Interviewer: The target is the molybdopterin synthase sulfur carrier subunit from Planctomycetota.

Target sequence: MALLQFHVRLFARARDLAQTDTVCVPVDRAASDGTVTIGELKAALAEQVPALAPLMRNLLFAVGTDYADDSAAVRPTDEIACFPPVSGG

Starting nanobody, numbered sequentially: QVQLVESGGGVVQTGDSLMLSCTVSGHTTDNNLFGWFRQTPRKQREFVAAINWLYEFTIYGNSVKGRFTVSRDNAKNMVYLRMNSLKPEDTAVYFCAVALVFRPFQRDAEKYDYWGQGTQVTVSS

Structure prediction before any mutation:
């Protein structure tokens, strides 16, 4: 069983709710190839920062320069951003 | 159409501080990504820093992290780069640029849409 550490940068409302701009999110994995999905990361983040849980399904994630859906794979070395959708520019 | 004009460059000594300014005009939004790049004659443009006003997002190149700070004055439509603890290796032409589509962590100069003409910074040893 491996404990992977992900650093998630939080912006706008997500940062405000978490009261920090970066969260280190441990993800506990059994028999995995060193990656998790964004969906798994979201679940772990909501557990780590309960204030984000009600908003979680509306938050957007990016891995590097690419927006990512829940099925996207992410590695601990990836740069990860989390922010609410921008509708008013 | 966006126009960017850098100013504030000059000759300084090792250890000095300097602030560069980028005057922005034309059609931009709070969700654009403004970047600073630098170039010497023999090297490709190096990413220095970037800022998105809407999210207060900032990123820095590894060689400048902890020494340089990017900021924006929305009321004046200005983007700034404060450079502390300058070293001779910081000598370069510094460019302001904007990417109209915001993507976090965008360090690739080819993804920036409009560019200023550059301002020279020379750091004497």
């Amino acid at each position: 069983m491996a404990l992977l550490q992900f650093h998630v940068r939080l912006f706008a409302r997500a940062r405000d709710l978490a009261q920090t701009d970066t969260v280190c999110v441990p993800v506990d994995r059994a028999a995995s190839d060193g990656t998790v999905t964004i969906g798994e990361l979201k679940a772990a983040l909501a557990e780590q920062v309960p204030a984000l849980a009600p908003l979680m399904r509306n938050l957007l994630f990016a891995v590097g320069t690419d927006y990512a859906d829940d099925s996207a794979a992410v590695r601990p070395t990836d740069e990860i951003a989390c922010f609410p959708p921008v509708s008013g520019g | 159409q966006v126009q960017l004009v850098e100013s504030g460059g000059g000759v300084v000594q090792t250890g000095d501080s300097l602030m560069l300014s980028c005057t922005v005009s034309g059609h931009t939004t709070d969700n654009n990504l403004f970047g600073w790049f630098r170039q010497t004659p023999r090297k490709q443009r190096e990413f220095v820093a970037a800022i998105n006003w809407l999210y207060e997002f900032t990123i820095y190149g590894n060689s400048v992290k902890g020494r340089f700070t990017v900021s924006r004055d929305n009321a004046k439509n200005m983007v700034y780069l404060r450079m502390n603890s300058l070293k001779p290796e910081d000598t370069a032409v510094y460019f302001c640029a904007v990417a109209l589509v915001f993507r976090p962590f965008q360090r690739d100069a080819e993804k920036y849409d409009y560019w200023g003409q550059g301002t020279q910074v020379t750091v004497s040893s």

Designer: All structures and binding outcomes here come from computation, not measurement.

Interviewer: The first candidate changes the binder's phenylalanine 105 to lysine and glutamine 106 to histidine. In CDR3, Phe105 rests against target Arg9, Gly64, Glu79, Ile80 and Ala81, and Gln106 against target Thr65. Would it beat the starting design, our initial reference?

Designer: Probably not; it is predicted to fall far short, with no reliable pose. Lysine may be a poor substitute for a broad, nonpolar ring, though either mutation could contribute.

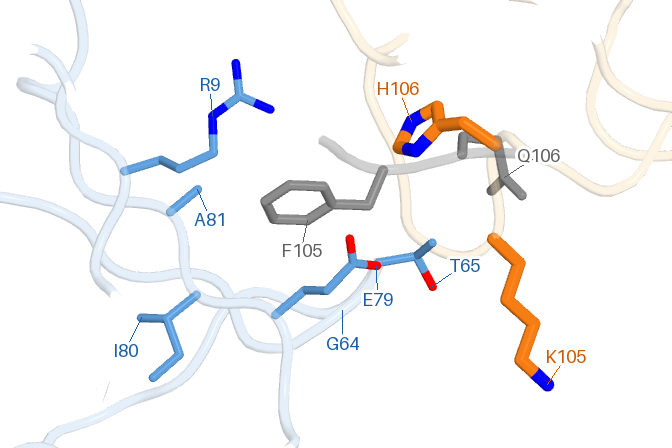
Phenylalanine 105 to lysine and glutamine 106 to histidine near target Arg9, Thr65 and Glu79, with old side chains gray, new ones orange and target residues blue. These views use one predicted model apiece and draw its polar contacts as dashes; only those that persist from model to model count as bonds in the text.

Interviewer: In which direction do leucine 54 to phenylalanine and phenylalanine 105 to isoleucine push binding? Leu54, in CDR2, touches target Val86.

Designer: Sharply downward in the prediction, leaving the placement uncertain. Isoleucine is nonpolar, but its branched shape may not fill the ring's space.

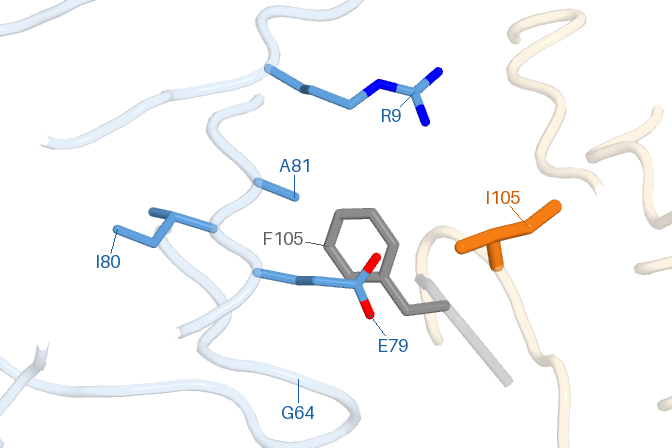
Phenylalanine 105 to isoleucine near target Arg9 and Ala81.

Interviewer: Do phenylalanine 57 to leucine and phenylalanine 105 to leucine sacrifice binding strength? Phe57, in CDR2, lies against target Arg9 and Phe11.

Designer: Yes, much of the predicted strength goes, and no dependable pose emerges. Both rings flank target Arg9, so flat aromatic faces may matter there.

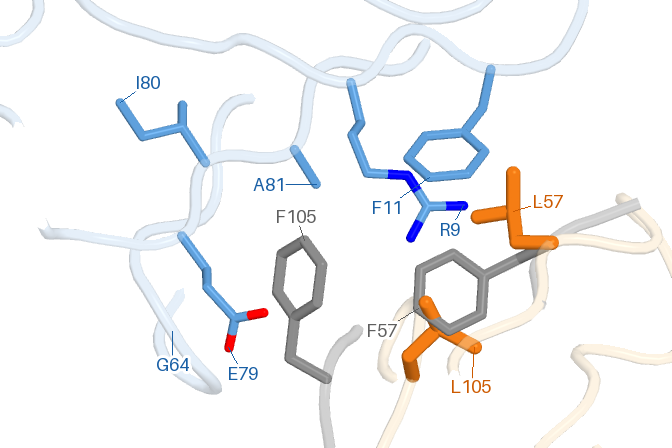
Phenylalanines 57 and 105 to leucine near target Arg9 and Phe11.

Interviewer: Determine whether binding rises with phenylalanine 57 to leucine and phenylalanine 105 to serine.

Designer: No, computed binding falls steeply, and the docking is unresolved. Small, polar serine would presumably leave most of Phe105's space empty.

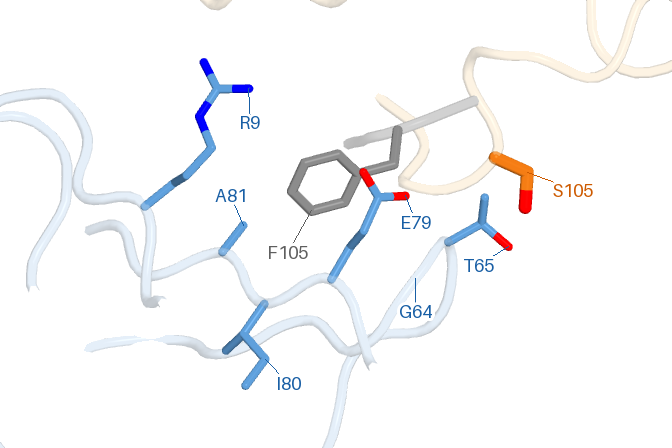
Phenylalanine 105 to serine near target Gly64 and Ala81.

Interviewer: Take aspartate 30 to serine and glutamate 56 to aspartate. Asp30, in CDR1, has no stable contact, while Glu56 forms a salt bridge with target Arg15. Would this candidate outdo the reference?

Designer: Most likely, yes; predicted binding improves, and it becomes the reference. Ser30 makes no lasting contact, the shorter Asp56 only grazes target Arg15, and binder Asn31 now meets target Val86. The loops may settle better, but neither mutation can be credited alone.

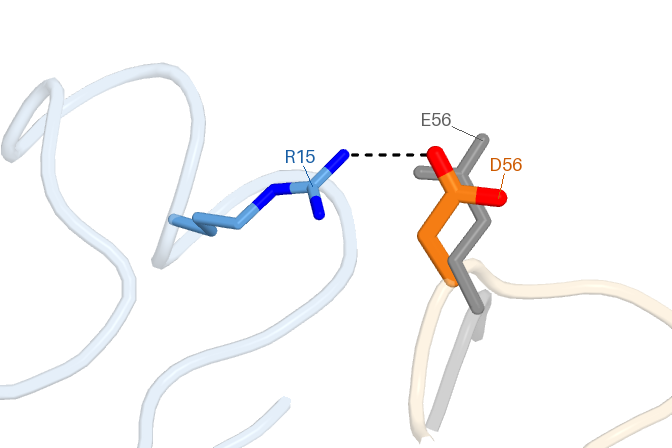
Glutamate 56 to aspartate beside target Arg15.

Interviewer: Which way do tyrosine 55 to lysine and threonine 58 to isoleucine move binding? Tyr55 covers target Phe11, Ala12 and Val86, and Thr58's backbone hydrogen-bonds to target Arg9.

Designer: Far downward, as modelled. Lys55 finds no steady partner and Ile58 hardly reaches target Arg9. Binder Asp56 gains target Ala12, but Asn31 and Leu54 lose target Val86, and Phe57 loses target Arg9. CDR2 seems to loosen.

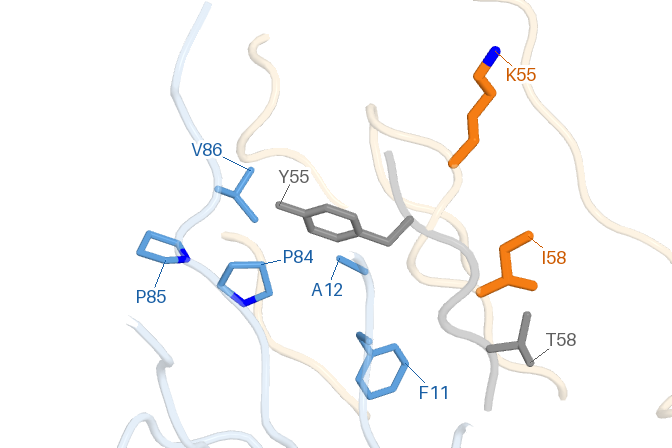
Tyrosine 55 to lysine and threonine 58 to isoleucine, with target Phe11, Ala12 and Val86.

Interviewer: Do phenylalanine 57 to asparagine and arginine 107 to tyrosine cost strength? Arg107 has a salt bridge to target Glu79.

Designer: Yes, a large loss is predicted, without a trustworthy pose. Asparagine offers little nonpolar surface and tyrosine no positive charge, so either could be responsible.

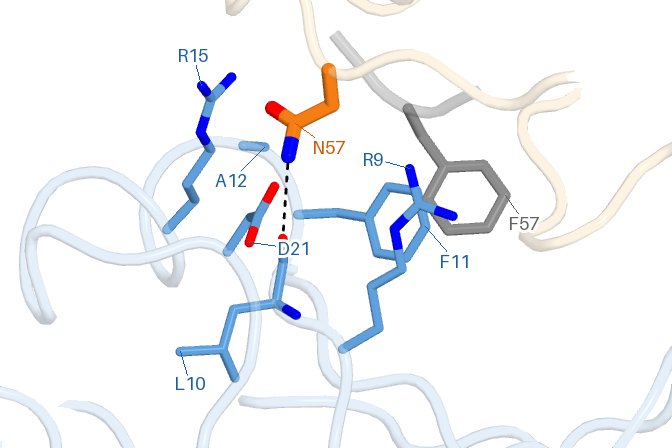
Phenylalanine 57 to asparagine near target Arg9 and Phe11.

Interviewer: Does binding rise with aspartate 56 to glycine and phenylalanine 57 to isoleucine? Asp56 just brushes target Arg15.

Designer: No, it is expected to plunge, and the pose is uncertain. Glycine may make the loop too flexible, while isoleucine removes the ring beside target Phe11.

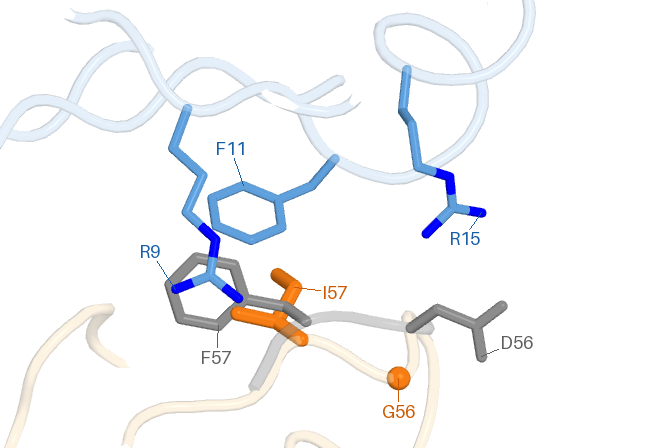
Aspartate 56 to glycine and phenylalanine 57 to isoleucine near target Phe11 and Arg15.

Interviewer: Would phenylalanine 102 to methionine beat the reference? This CDR3 residue nestles against target Phe11 and Phe83, and its backbone hydrogen-bonds to target Tyr67.

Designer: Probably not; the prediction puts it far behind. Met102 keeps the backbone bond but loses the packing, and binder Tyr55 also loses target Phe11. The ring probably holds together an aromatic cluster that flexible methionine cannot.

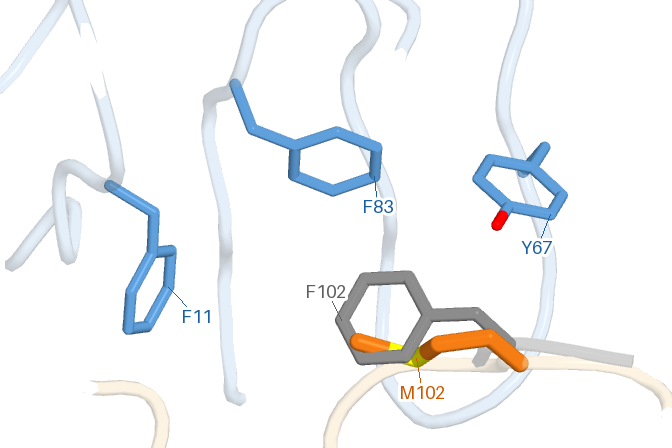
Phenylalanine 102 to methionine with target Phe11, Tyr67 and Phe83.

Interviewer: Where do phenylalanine 105 to lysine and arginine 107 to valine send binding? Both original residues contact target Glu79.

Designer: Steeply downward in the model, with no credible placement. Lysine could in principle pair with that glutamate, but apparently cannot replace both a ring and a salt bridge.

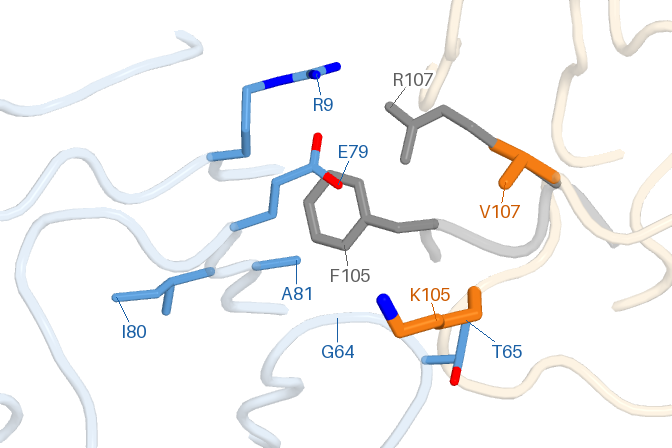
Phenylalanine 105 to lysine and arginine 107 to valine near target Glu79.

Interviewer: Is strength sacrificed by proline 104 to glutamate and phenylalanine 105 to methionine? Pro104 sits against target Ala62, Ala81 and Phe83.

Designer: Yes, predicted strength drops heavily, and no pose is convincing. Glutamate would bring charge to a nonpolar patch and remove proline's rigidity, although losing Phe105 might suffice.

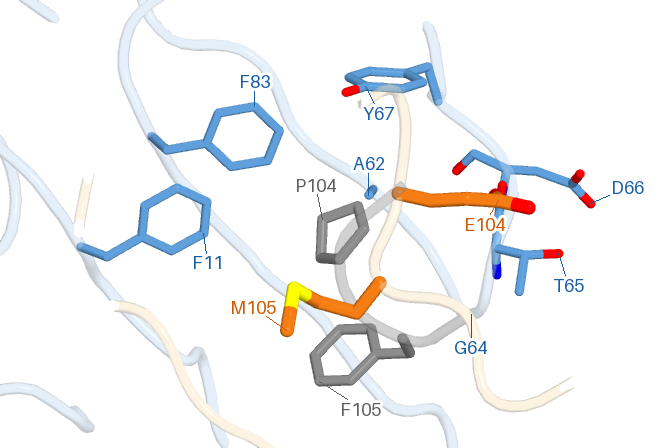
Proline 104 to glutamate and phenylalanine 105 to methionine near target Ala62 and Phe83.

Interviewer: Determine whether binding rises after isoleucine 59 to leucine. Ile59, in CDR2, only skims target Arg9.

Designer: Yes, computed binding rises, making this the reference. Leu59 has no persistent contact, but binder Tyr55 gains target Phe83, and Asp56 hydrogen-bonds to target Ala12's backbone. The benefit looks indirect, perhaps through how CDR2 sits.

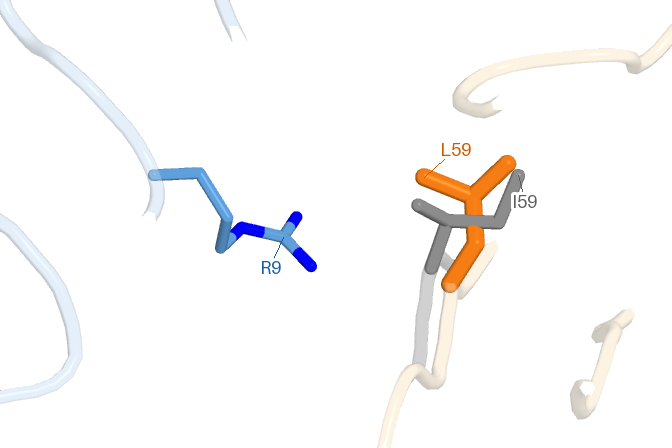
Isoleucine 59 to leucine near target Arg9.

Interviewer: Next are tyrosine 55 to phenylalanine and aspartate 56 to arginine. Besides packing, Tyr55 now hydrogen-bonds to the backbone of target Pro84 and Val86, and Asp56 forms a salt bridge with target Arg15. Would this candidate surpass the reference?

Designer: Probably not; it is predicted to be much weaker. Phe55 gains a backbone bond to target Ala12 but loses the tyrosine's hydrogen bonds, and both it and binder Phe102 lose target Phe11. Arg56 pairs with target Asp16 but puts positive charge near target Arg15. The missing hydroxyl and the repulsion are both plausible causes.

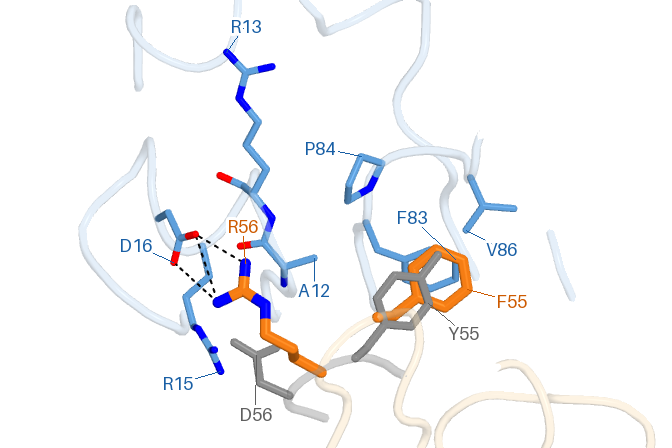
Tyrosine 55 to phenylalanine and aspartate 56 to arginine near target Arg15, Asp16 and Pro84.

Interviewer: In which direction do leucine 54 to isoleucine and phenylalanine 57 to tyrosine push binding? Leu54 still touches target Val86, and Phe57 target Arg9 and Phe11.

Designer: Upward, by prediction, so both carry into the new reference. Ile54 stays nonpolar and Tyr57 stays aromatic, with the same partners, so the contacts don't explain the gain.

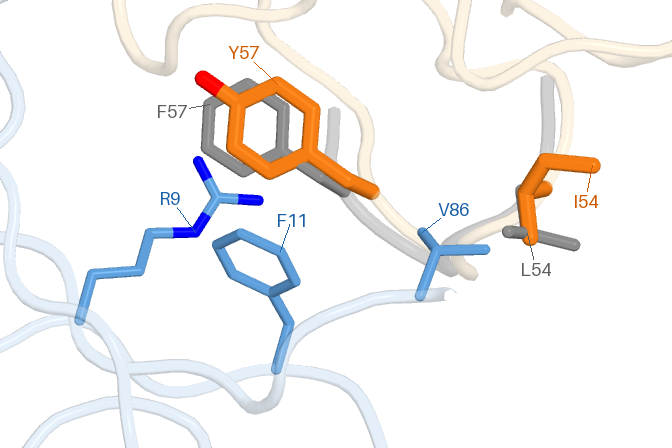
Leucine 54 to isoleucine and phenylalanine 57 to tyrosine with target Arg9, Phe11 and Val86.

Interviewer: Do proline 104 to threonine and phenylalanine 105 to glycine give up strength? The original residues share target Ala81.

Designer: Yes, the modelled loss is large, and the placement is unreliable. Together they probably strip CDR3 of both stiffness and packing surface.

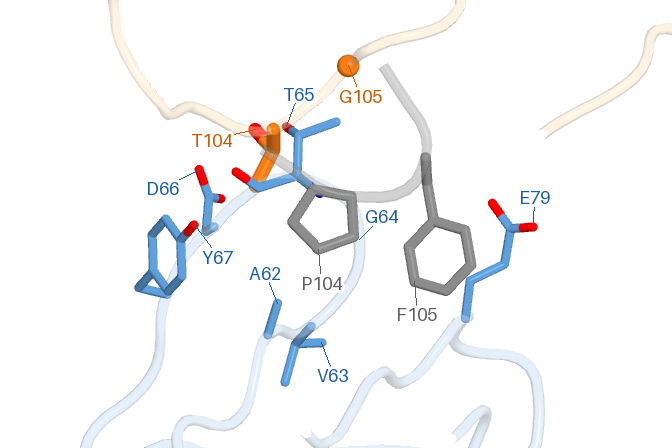
Proline 104 to threonine and phenylalanine 105 to glycine near target Ala62 and Gly64.

Interviewer: Does binding increase with tyrosine 55 to lysine and tyrosine 57 to phenylalanine? Both tyrosines touch target Phe11.

Designer: No, it is predicted to fall sharply, with no settled pose. Earlier references accommodate Phe57, so Lys55, a charge against a largely nonpolar surface, is the likelier cause.

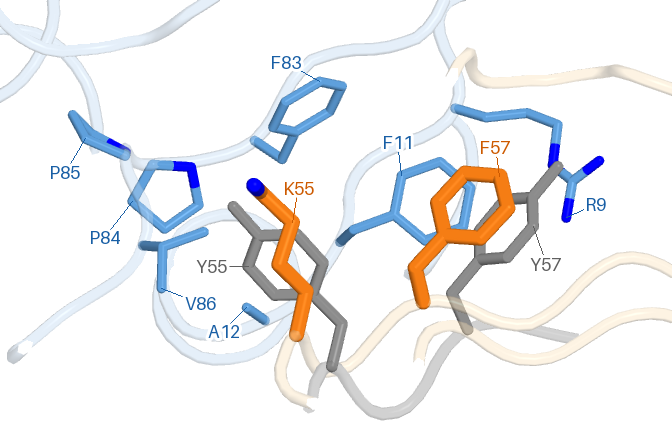
Tyrosine 55 to lysine and tyrosine 57 to phenylalanine near target Phe11 and Phe83.

Interviewer: Would phenylalanine 105 to leucine, on its own, beat the reference? The ring still spans target Arg9, Gly64 and Glu79 through Ala81.

Designer: Probably not; predicted binding is far weaker, and the nanobody shifts. Leu105 moves to target Thr65, binder Tyr57 moves to target Gly64 and Ala81, and Tyr55 leaves target Phe11 and Ala12. This isolated mutation suggests that the ring anchors the whole pose.

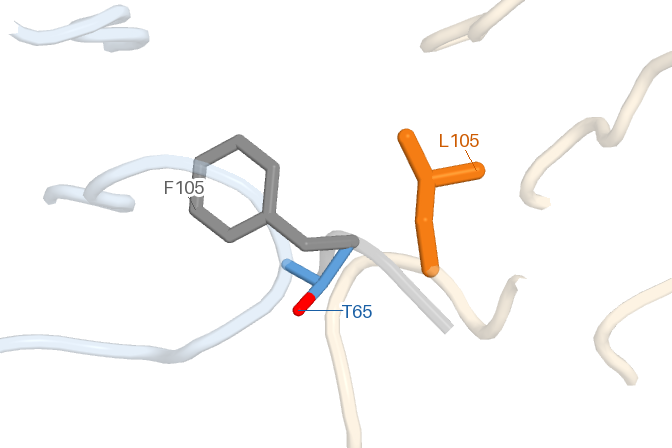
Phenylalanine 105 to leucine beside target Thr65, with the reference overlaid on the candidate's pose.

Interviewer: Which way does arginine 103 to glutamine move binding? Arg103 leans on target Thr65 and hydrogen-bonds to its backbone.

Designer: Strongly downward in the prediction. Gln103 keeps both contacts, yet binder Asp56 loses its bond to target Ala12 and Phe105 loses target Arg9. Arginine's length or charge may steady the arrangement, though the local contacts don't show how.

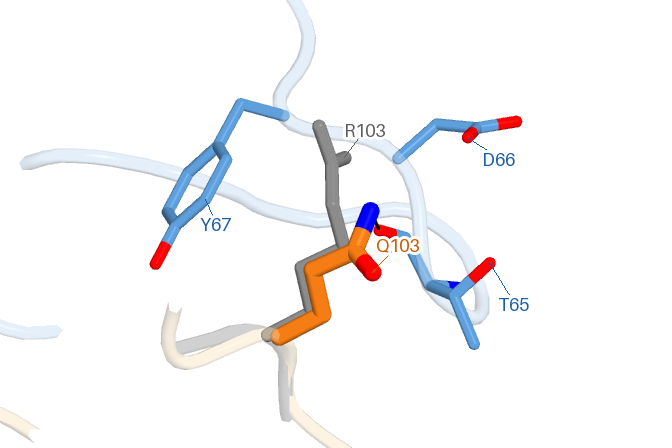
Arginine 103 to glutamine near target Thr65, Asp66 and Tyr67.

Interviewer: Which design comes out best overall?

Designer: The one carrying aspartate 30 to serine, leucine 54 to isoleucine, glutamate 56 to aspartate, phenylalanine 57 to tyrosine and isoleucine 59 to leucine. It is predicted to bind far better than the start, with a confidently modelled interface.

Final sequence: QVQLVESGGGVVQTGDSLMLSCTVSGHTTSNNLFGWFRQTPRKQREFVAAINWIYDYTLYGNSVKGRFTVSRDNAKNMVYLRMNSLKPEDTAVYFCAVALVFRPFQRDAEKYDYWGQGTQVTVSS

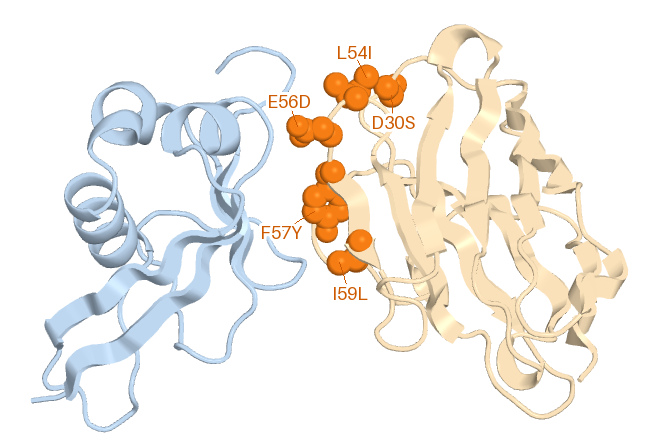
The final complex, with the target pale blue, the binder pale orange and side chains that differ from the start as orange spheres.

Interviewer: What does this target want from a binder?

Designer: The predictions favor an intact CDR3: Phe105 between target Arg9 and Ala81, Phe102 against target Phe11 and Phe83, and Arg103 at target Thr65. Each suffers when replaced alone. Rigid Pro104 on the nonpolar patch and Arg107 opposite target Glu79 also look worth keeping, though they only change alongside other mutations.

In CDR2, they favor tyrosine at 55 for packing and hydrogen bonds, an aromatic ring at 57, a short acid at 56 facing target Arg15, and a branched nonpolar residue at 54 against target Val86. The predicted gains come from modest changes in and around this loop. Avoid trading the rings for aliphatic or polar side chains, putting charge on nonpolar patches, or placing positive charge beside target Arg15.